The target was the twitching motility protein PilT from Pseudomonadota, or possibly a single domain of it. The site lay across a largely helical stretch near the N-terminus and a loop and helix farther along the chain, where exposed hydrophobic side chains sat among polar and charged ones. The binder was an antibody Fv. All structures and changes in binding described here were computed, and none was measured.

Target sequence: MNYLLDTHTFLWAAFSPNKLSAKAREAIRLAENQVSVSSVSFWEISLKYTLGKIELSNCTPADMPDIATQMGIEIVQLGAQETASFYQLPKVAHKDPFDRMIIWQAIQQQRILVSKDANFPEYRQFGLKVLW

Starting design: VH: EVQLVQSGAEVKKPGSSVKVSCKASGYTFTDHYISWVRQAPGQGLEWMGEINPEEDYAYYAQKFQGRVTITADESTSTAYMELSSLRSEDTAVYYCARMSDEAYQWLGYWGQGTLVTVSS VL: NFMLTQPHSVSESPGKTVTISCTRSSGNGKFLDVQWYQQRPGSAPTTVIYRNNRRPSGVPDRFSGSIDSSSNSASLTISGLKTEDEADYYCQSFDPFFDTIVFGGGTKLTVL

Co-folded model of the target and the binder:
Amino acid sequence: MNYLLDTHTFLWAAFSPNKLSAKAREAIRLAENQVSVSSVSFWEISLKYTLGKIELSNCTPADMPDIATQMGIEIVQLGAQETASFYQLPKVAHKDPFDRMIIWQAIQQQRILVSKDANFPEYRQFGLKVLW
Amino acid sequence: EVQLVQSGAEVKKPGSSVKVSCKASGYTFTDHYISWVRQAPGQGLEWMGEINPEEDYAYYAQKFQGRVTITADESTSTAYMELSSLRSEDTAVYYCARMSDEAYQWLGYWGQGTLVTVSS
Amino acid sequence: NFMLTQPHSVSESPGKTVTISCTRSSGNGKFLDVQWYQQRPGSAPTTVIYRNNRRPSGVPDRFSGSIDSSSNSASLTISGLKTEDEADYYCQSFDPFFDTIVFGGGTKLTVL
């Protein structure tokens, strides 16, 4: 199975796995699964850190790529065509641009998005697969 | 306040099983994970696994996978650890510990320990 | 997975300062968070430091913790050493790759 973690799921897997559901935690633990995190998540973490909305214990957002690598988590980069095609993701009531870009990457790359967010199942009509 | 009270000491024969209980009080049982940690005589601490009591779902250290079963009974606010196929090297004090609210993997509250002796 | 290495024993005189090291074995990782537990003979462990440098309520401020990411190590420092500080001390961290809690081997502190 090929999974993409949303930003909170990545942070919980690294720092607070007790906040993961059993399904999410097992999806990340199983060696047979390919688990990834988007560079968009690193941007979101960096921004929220400067705004005081995320606290990191004795590390900074600059450490997040190395933490992903240590966990065996693949880093998904933003491609120019992928980014430019974002306009094709239909609008819904949910508006967070970080979430919507991560959702678009999951759809375009056919990855299962691991997320607790109640707004994400609405995107199933556009090809999103969600696990929690 | 938060208390974890464990069952009493046990003496077991090799090849048998032991089930240690950990009764929790002073908090909402399903809100916090419980870990099991053992300590052989004169040795260090060794994490065995933990349980999410809300989902009744346990996670195990690789060393103990297949030999340990961790369960929870919400109605009695009690966690259990069962270790099977006992060997003499399983002689240890077994602790339950509750995770703190302030940081993951911080075991902030500990039971008094249960000595399990495995001898013929 | 990684191991946490501590000195087997340390000793120091009352009133002095002692530092107990905790070194993460080689591997791909940086330290994330480190807890320190004190264990007196016949008793369960109790926390003296969590998240590298924070003290639980009731722990004296003469206990302090630090990390050094360049050497992949953590330290527990006890100043103004008292005879009651004589105990075993364990560092503990989390290995997110193996999804496992890891303890150091422990350090026996003797207060002479």
């Amino acid at each position: 199975m090929n999974y993409l973690l949303d930003t909170h799921t990545f942070l919980w897997a690294a720092f607070s796995p007790n906040k993961l559901s059993a399904k999410a935690r097992e999806a990340i633990r199983l060696a047979e699964n390919q688990v990834s995190v988007s560079s968009v998540s690193f941007w979101e973490i960096s921004l929220k850190y400067t705004l005081g909305k995320i606290e990191l214990s004795n590390c900074t957002p600059a450490d997040m790529p190395d933490i992903a690598t240590q966990m065996g988590i693949e880093i998904v980069q933003l491609g120019a065509q992928e980014t430019a095609s974002f306009y094709q993701l239909p609008k819904v009531a949910h508006k967070d641009p970080f979430d919507r870009m991560i959702i678009w990457q999951a759809i375009q790359q056919q990855r299962i998005l691991v997320s607790k967010d109640a707004n994400f199942p609405e995107y199933r009509q556009f090809g999103l697969k969600v696990l929690w | 306040e938060v208390q974890l009270v464990q069952s009493g000491a046990e003496v077991k024969k090799p090849g048998s099983s032991v089930k240690v209980s950990c009764k929790a009080s002073g908090y909402t049982f399903t809100d916090h994970y419980i870990s099991w940690v053992r300590q052989a005589p004169g040795q260090g601490l060794e994490w065995m696994g933990e349980i999410n009591p809300e989902e009744d779902y346990a996670y195990y250290a690789q060393k103990f996978q297949g030999r340990v079963t961790i369960t929870a009974d919400e109605s009695t606010s009690t966690a259990y650890m069962e270790l099977s196929s006992l060997r003499s090297e399983d002689t240890a004090v077994y602790y339950c510990a509750r995770m703190s609210d302030e940081a993951y993997q911080w075991l902030g509250y500990w039971g008094q320990g249960t000595l399990v002796t495995v001898s013929s | 997975n990684f191991m946490l290495t501590q000195p087997h024993s340390v000793s120091e005189s009352p009133g002095k300062t002692v530092t107990i090291s905790c070194t993460r074995s080689s591997g791909n990782g940086k330290f994330l968070d480190v807890q320190w537990y004190q264990q007196r003979p016949g008793s369960a462990p109790t926390t003296v430091i969590y998240r590298n440098n924070r003290r639980p309520s009731g722990v004296p401020d003469r206990f302090s913790g630090s990390i050094d990411s360049s050497s992949n190590s953590a330290s527990l420092t006890i100043s103004g050493l008292k005879t009651e500080d004589e105990a075993d001390y364990y560092c503990q961290s989390f290995d997110p790759f193996f999804d496992t809690i890891v303890f150091g081997g422990g350090t026996k502190l003797t207060v002479l």

Numbering runs sequentially along each chain. Antibody residues carry VH or VL, and residues without either belong to the target. In the starting model, VH Tyr104 lay along the target from Phe15 to Asn18, and CDR-H2 met the helix bearing Ala22, Arg25, Glu26 and Arg29. The VL loops reached Ser57, Asn58 and a hydrophobic surface that included Phe15, Ile67 and Met71.

The first step was VH M99L, and predicted binding was better than that of the starting design. The methionine in CDR-H3 had only grazed Asn18, whereas the leucine packed against it. Elsewhere, VH Gln105 settled on Pro17, VL Asn52 formed a hydrogen bond to Ser57, and the framework residue VL Ile67 met Asn58. VH Tyr104 gave up its packing on Pro17 and Asn18, and VL Lys30 lost its salt bridge to Asp63. The shorter, branched side chain may have helped the loop sit more snugly. The change was carried forward.

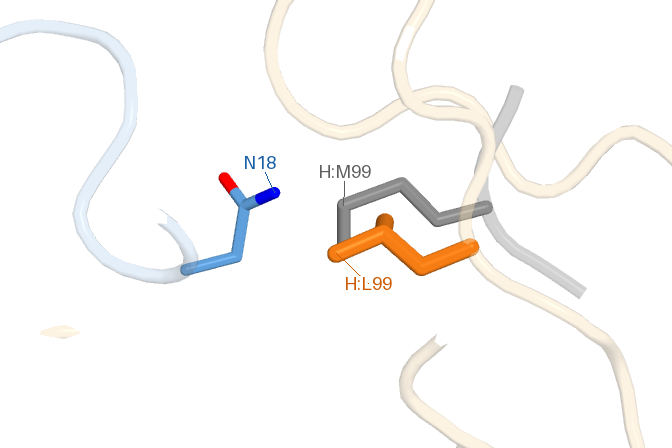
VH M99L beside target Asn18, with the old side chain in gray, the new one in orange and the target in blue. Throughout, dashed lines are the polar contacts of just the one model drawn; the text counts only contacts that most of the models share.

After VH Y33Q, computed affinity stood below that of the best design so far. The CDR-H1 tyrosine had rested against Asn18. Glutamine kept that contact and hydrogen-bonded to the Asn18 backbone, while the salt bridge from VL Lys30 to Asp63 returned and the VL Leu32 backbone bonded to Ser57. These contacts did not explain the loss, although a broad, rigid ring may cover this spot better than a flexible amide. Tyrosine stayed.

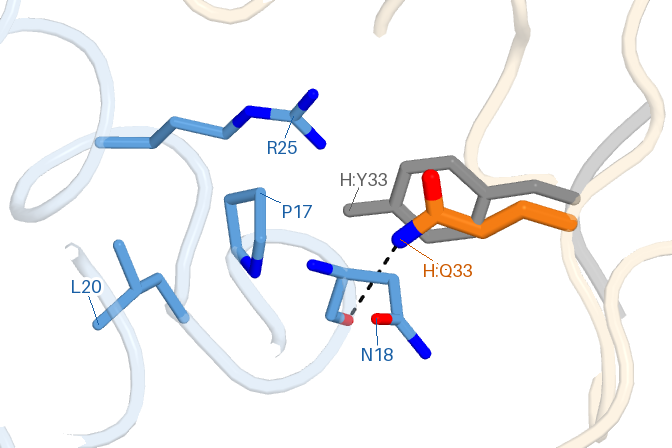
VH Y33Q with target Pro17, Asn18, Leu20 and Arg25.

Set against the best design so far, VL F31L was predicted to bind better. Phenylalanine at this CDR-L1 position had made only a glancing contact with Asn58. With leucine there, the main chain hydrogen-bonded to Asn58, VL Leu32 packed against Cys59, and VL Lys30 regained Asp63. Since the new bond came from the backbone, the smaller side chain probably helped by letting the loop lie well against the target. Leucine was kept alongside VH M99L.

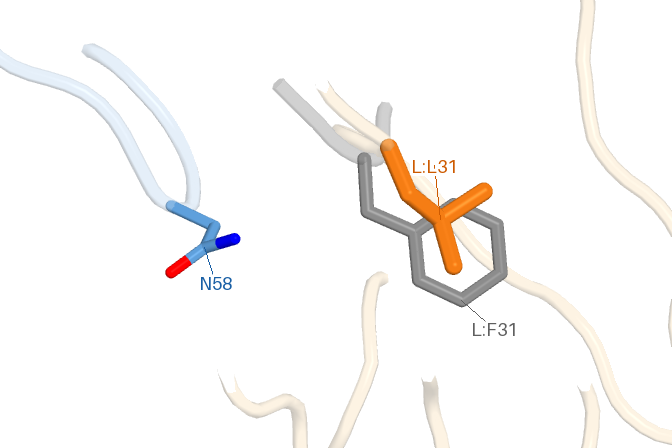
VL F31L next to target Asn58.

Modelled binding after VL L31V was on par with that of the best design so far. Valine preserved the backbone hydrogen bond to Asn58, and the only loss was a bond that VH Tyr33 had by then formed with the Asn18 backbone. Either branched aliphatic side chain appeared able to support the loop, and leucine remained.

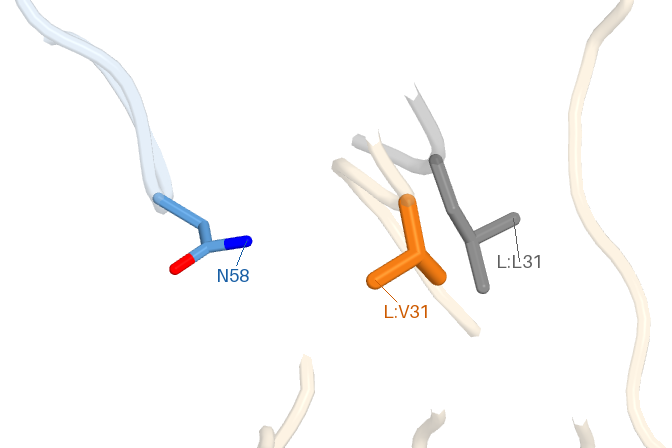
VL L31V and the nearby target residue Asn58.

With VL L32H, predicted affinity stood level with that of the best design so far. Leucine had lain against Phe15 and Cys59. Histidine retained those partners, reached Ile67 and made a main-chain hydrogen bond to Ser57, which VH Tyr104 now touched as well. The cost of taking a polar ring out of water may have offset the added contact. The change was not adopted.

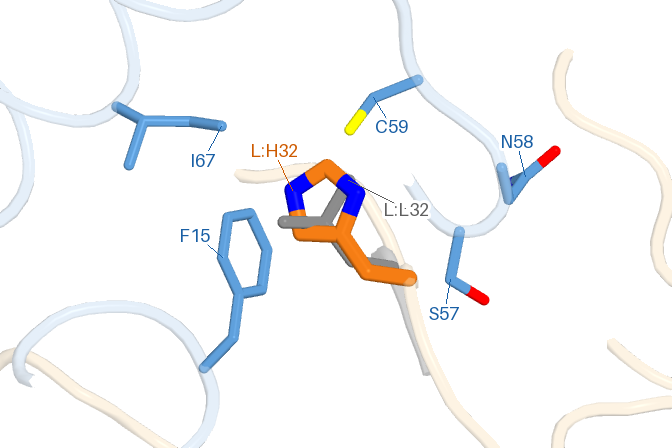
VL L32H among target Phe15, Ser57, Asn58, Cys59 and Ile67.

The next step, VH L99H, came out equivalent to the best design so far in computed binding. Unlike leucine, histidine held no lasting contact with Asn18 or any other target residue. VH Gln105 let go of Pro17 and Asn18, and VH Tyr33 lost its bond to the Asn18 backbone, but VH Tyr104 moved onto Pro17 and Asn18. That exchange suggested that CDR-H3 had more than one workable way of covering this patch. Leucine was retained.

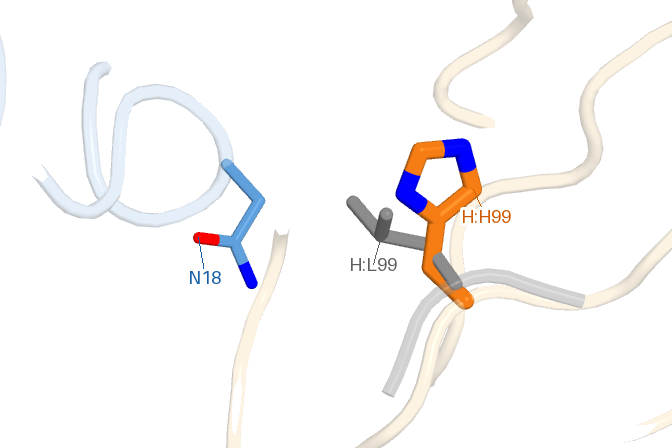
VH L99H shown with target Asn18.

Binding after VL D33M was expected to be about the same as that of the best design so far. The CDR-L1 aspartate had accepted a hydrogen bond from Ser57, which methionine merely brushed. The backbone of neighboring VL Leu32 bonded to the serine instead, perhaps making up the difference. Aspartate stayed in place.

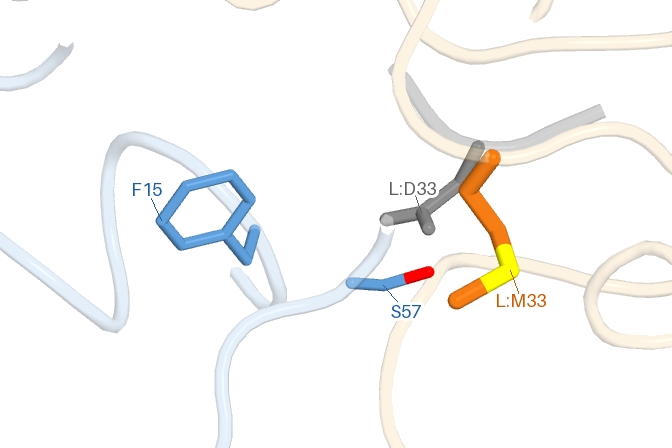
VL D33M near target Phe15 and Ser57.

Predicted affinity after VH A103G stood above that of the best design so far. Neither residue did much directly: alanine had skimmed Phe15 and Ser16, and glycine skimmed Ser16 and Lys19. Around it, however, the CDR-H3 main chain formed new hydrogen bonds, from VH Ser100 to Asn18, from VH Asp101 to Lys19 and from VH Tyr104 to Ser16. Glycine lacks alanine's methyl group and allows a wider range of backbone angles, which plausibly let the loop fit closely along this stretch. The change joined VH M99L and VL F31L.

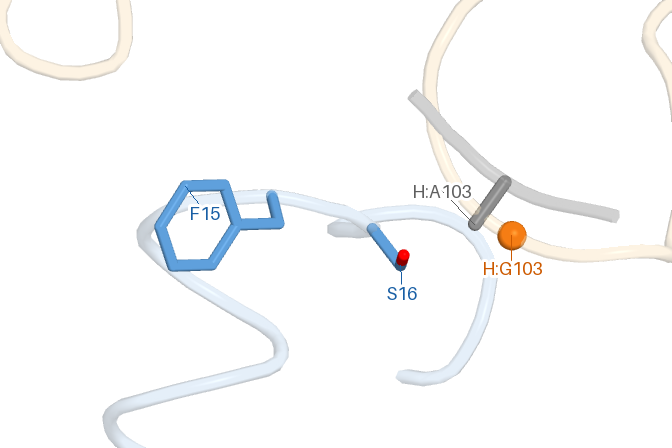
VH A103G beside target Phe15 and Ser16.

Compared with the best design so far, VL K30L gave weaker modelled binding. Lysine had packed along Asn58, hydrogen-bonded to its backbone and paired with the negative charge of Asp63. Leucine, with no charged tip, only brushed those residues, Cys59 and Gln70. CDR-H3 also loosened, as VH Asp101 lost its bond to Lys19 and VH Tyr104 lost its packing and main-chain bond with Phe15. This polar part of the site seemed to suit a long, positively charged side chain, and lysine was kept.

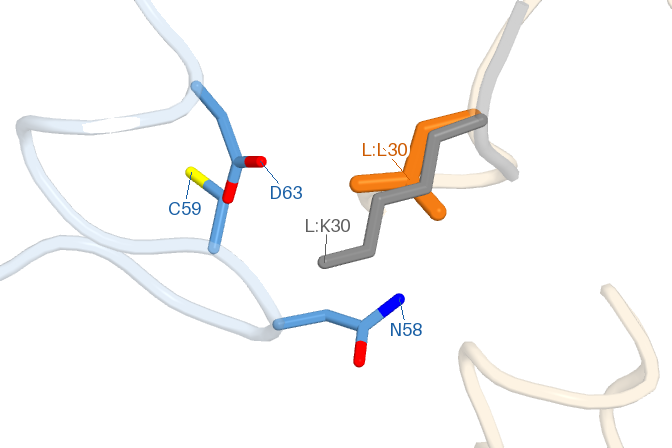
VL K30L with target Asn58, Cys59 and Asp63.

Predicted binding after VL L31P was far worse than that of the best design so far. Proline packed against Cys59, Asp63 and Ile67, but the backbone hydrogen bond to Asn58 disappeared. So did the bonds from VL Lys30 to Asn58, VH Ser100 to Asn18 and VH Asp101 to Lys19. Proline has no amide hydrogen and restricts the main chain, so it probably imposed a loop shape that the new packing could not pay for. The change was dropped.

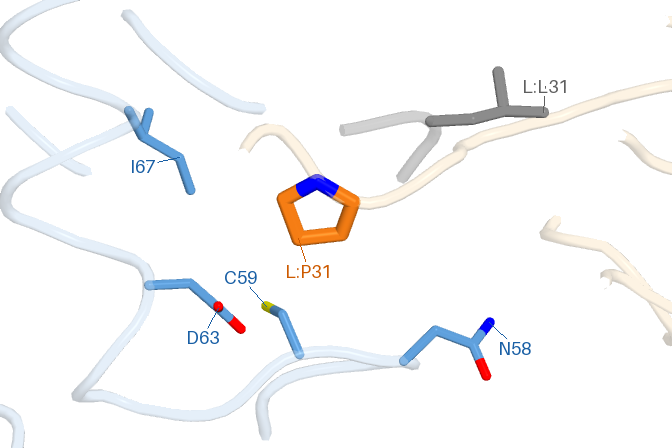
VL L31P among target Asn58, Cys59, Asp63 and Ile67.

After VL R54Y, computed affinity stood level with that of the best design so far. The CDR-L2 arginine had formed a salt bridge with the target's Glu55, while tyrosine found no stable partner. Salt bridges open to water often contribute little, which may have been the case here. Arginine remained.

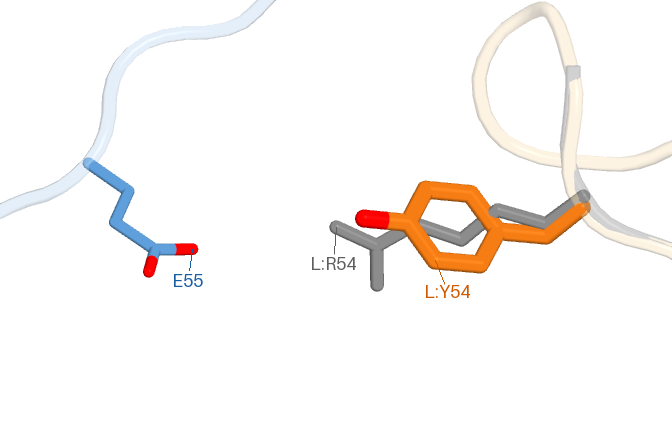
VL R54Y and target Glu55.

VL G29P was predicted to bind far more weakly than the best design so far. Glycine had only just reached Gln70, and proline made no consistent contact, but its CDR-L1 neighbors rearranged. The VL Asn28 backbone bonded to Gln70, VL Leu31 met Phe15, and VL Lys30 packed against Asp63 while losing its bond to the Asn58 backbone. VH Asp101 and VH Gln105 also lost their bonds to Lys19 and Asn18, respectively. Glycine, which was kept, likely mattered for the loop conformation it permitted.

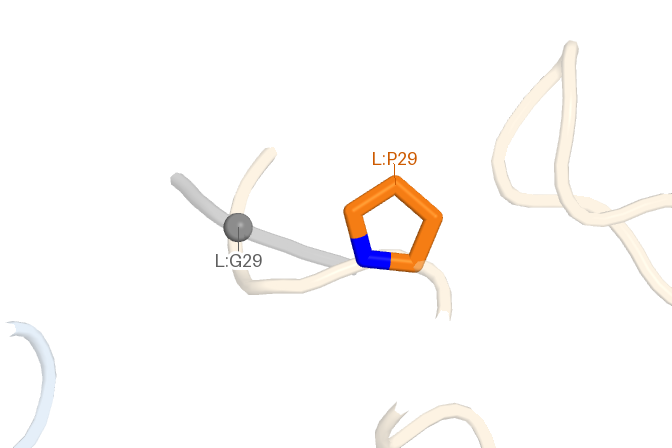
VL G29P, with the old binder laid onto the new pose and no target residue close enough to be drawn.

Binding after VL P96W was computed to be far worse than that of the best design so far. This CDR-L3 proline had nestled against Ala14 and Met71. With tryptophan, no reliable arrangement of the complex emerged, so there were no new contacts to interpret. The indole may have been too large for the space, or the loop may have needed proline's rigidity. Proline stayed.

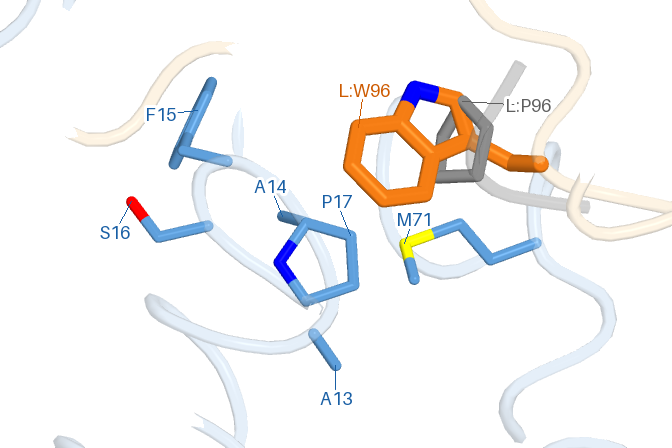
VL P96W with target Ala13 through Pro17 and Met71.

Modelled affinity after VH Q105D stood far below that of the best design so far. Glutamine had packed against Pro17 and hydrogen-bonded to Asn18, and the shorter, charged aspartate held neither. VH Tyr104 picked up Pro17 but lost its main-chain bonds to Phe15 and Ser16, and VH Ser100 lost its bond to Asn18. The glutamine's contacts had also vanished with VH L99H at no apparent cost, so the damage here may have come from the added charge and the wider disturbance of CDR-H3. Glutamine was retained.

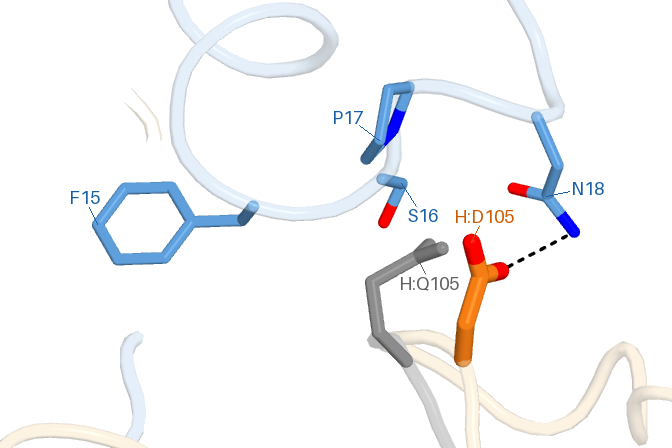
VH Q105D alongside target Phe15, Ser16, Pro17 and Asn18.

Against the best design so far, VL F94Y was equivalent in predicted binding. Both rings packed against Pro17 from CDR-L3, as aromatic faces often do with proline, and the added hydroxyl found no target partner. Phenylalanine remained.

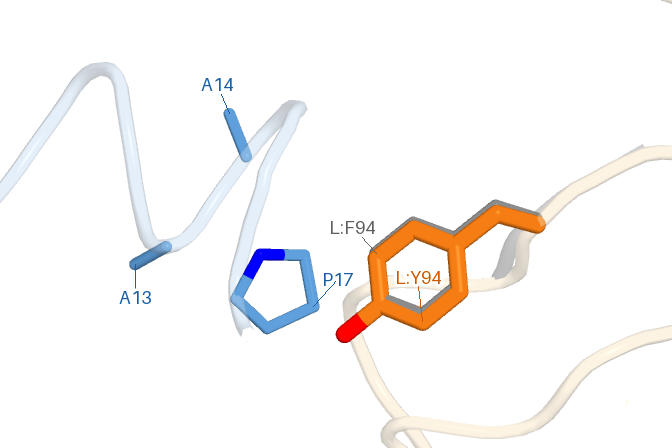
VL F94Y near target Ala13, Ala14 and Pro17.

Expected binding after VL L31H was much worse than that of the best design so far. In place of leucine's main-chain bond to Asn58, histidine packed against Phe15 and Cys59 and bonded to the Ser57 backbone. The VL Leu32 backbone took over Asn58, while VL Lys30 lost its hold on Asn58 and Asp63. The loop appeared to have shifted register. Taken with phenylalanine, valine and proline, this suggested that a branched aliphatic residue best kept CDR-L1 aligned, and leucine stayed.

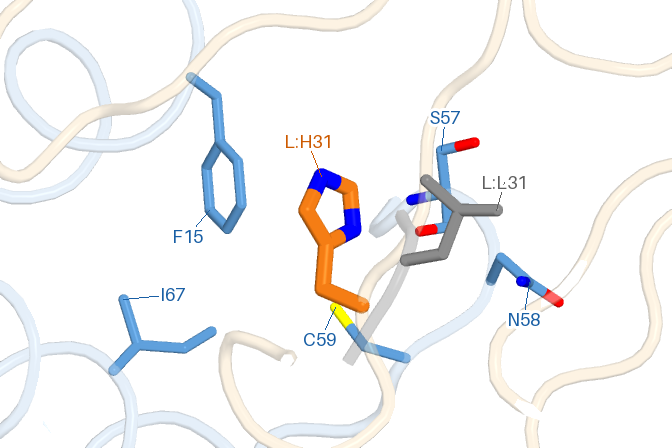
VL L31H, with the old binder laid onto the new pose, among target Phe15, Ser57, Asn58, Cys59 and Ile67.

After VL F97D, predicted affinity stood below that of the best design so far. The CDR-L3 phenylalanine had covered Met71 and Gly72, whereas aspartate only grazed Gln70 and Met71. Main-chain bonds from CDR-H3 to Phe15, Asn18 and Lys19 were lost too. A small, charged side chain was probably a poor match for this nonpolar surface, and the change was set aside.

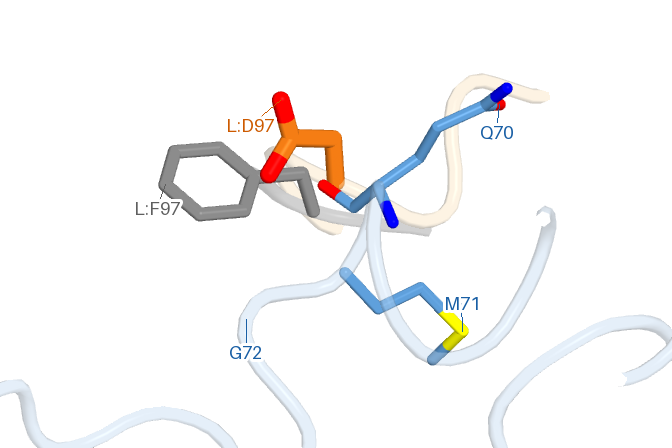
VL F97D beside target Gln70, Met71 and Gly72.

The best design overall carried VH M99L, VH A103G and VL F31L. It was predicted to bind far better than the starting design, and its interface was modelled with confidence.

Final design: VH: EVQLVQSGAEVKKPGSSVKVSCKASGYTFTDHYISWVRQAPGQGLEWMGEINPEEDYAYYAQKFQGRVTITADESTSTAYMELSSLRSEDTAVYYCARLSDEGYQWLGYWGQGTLVTVSS VL: NFMLTQPHSVSESPGKTVTISCTRSSGNGKLLDVQWYQQRPGSAPTTVIYRNNRRPSGVPDRFSGSIDSSSNSASLTISGLKTEDEADYYCQSFDPFFDTIVFGGGTKLTVL

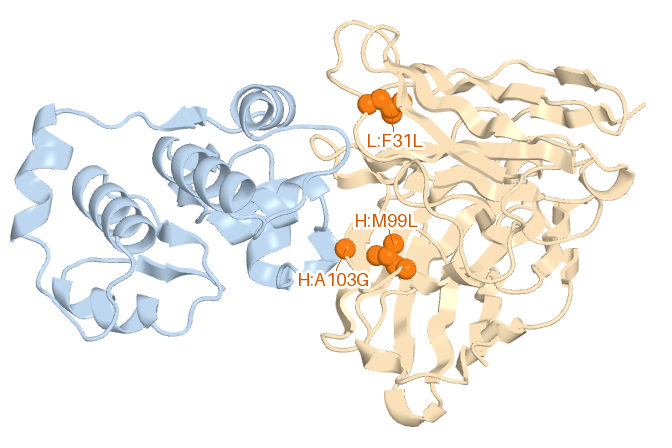
The whole final complex, with the target in pale blue, the binder in pale orange and the side chains that differ from the start as orange spheres.

The predictions favored a binder whose loop backbones lay close to the target, with CDR-H3 along Phe15 to Lys19 and CDR-L1 along Ser57 to Cys59. In CDR-H3, that meant VH Gly103, glutamine over aspartate at VH 105, and leucine over methionine at VH 99, where histidine served about as well. In CDR-L1, it meant a flexible VL Gly29, a positively charged VL Lys30 facing Asn58 and Asp63, and leucine or valine at VL 31. Rings supplied the surrounding packing: VH Tyr33 on Asn18, phenylalanine or tyrosine at VL 94 on Pro17, and the compact VL Pro96 and hydrophobic VL Phe97 on Met71.

VL 32, 33 and 54 each tolerated the one replacement tried. The predictions argued against proline at VL 29 or 31, aromatic rings at VL 31, a bulky residue at VL 96, negative charge at VH 105 or VL 97, and giving up VL Lys30 or the ring of VH Tyr33. New side-chain packing did not improve predicted binding when it came at the expense of the hydrogen bonds that seated these loops on the target.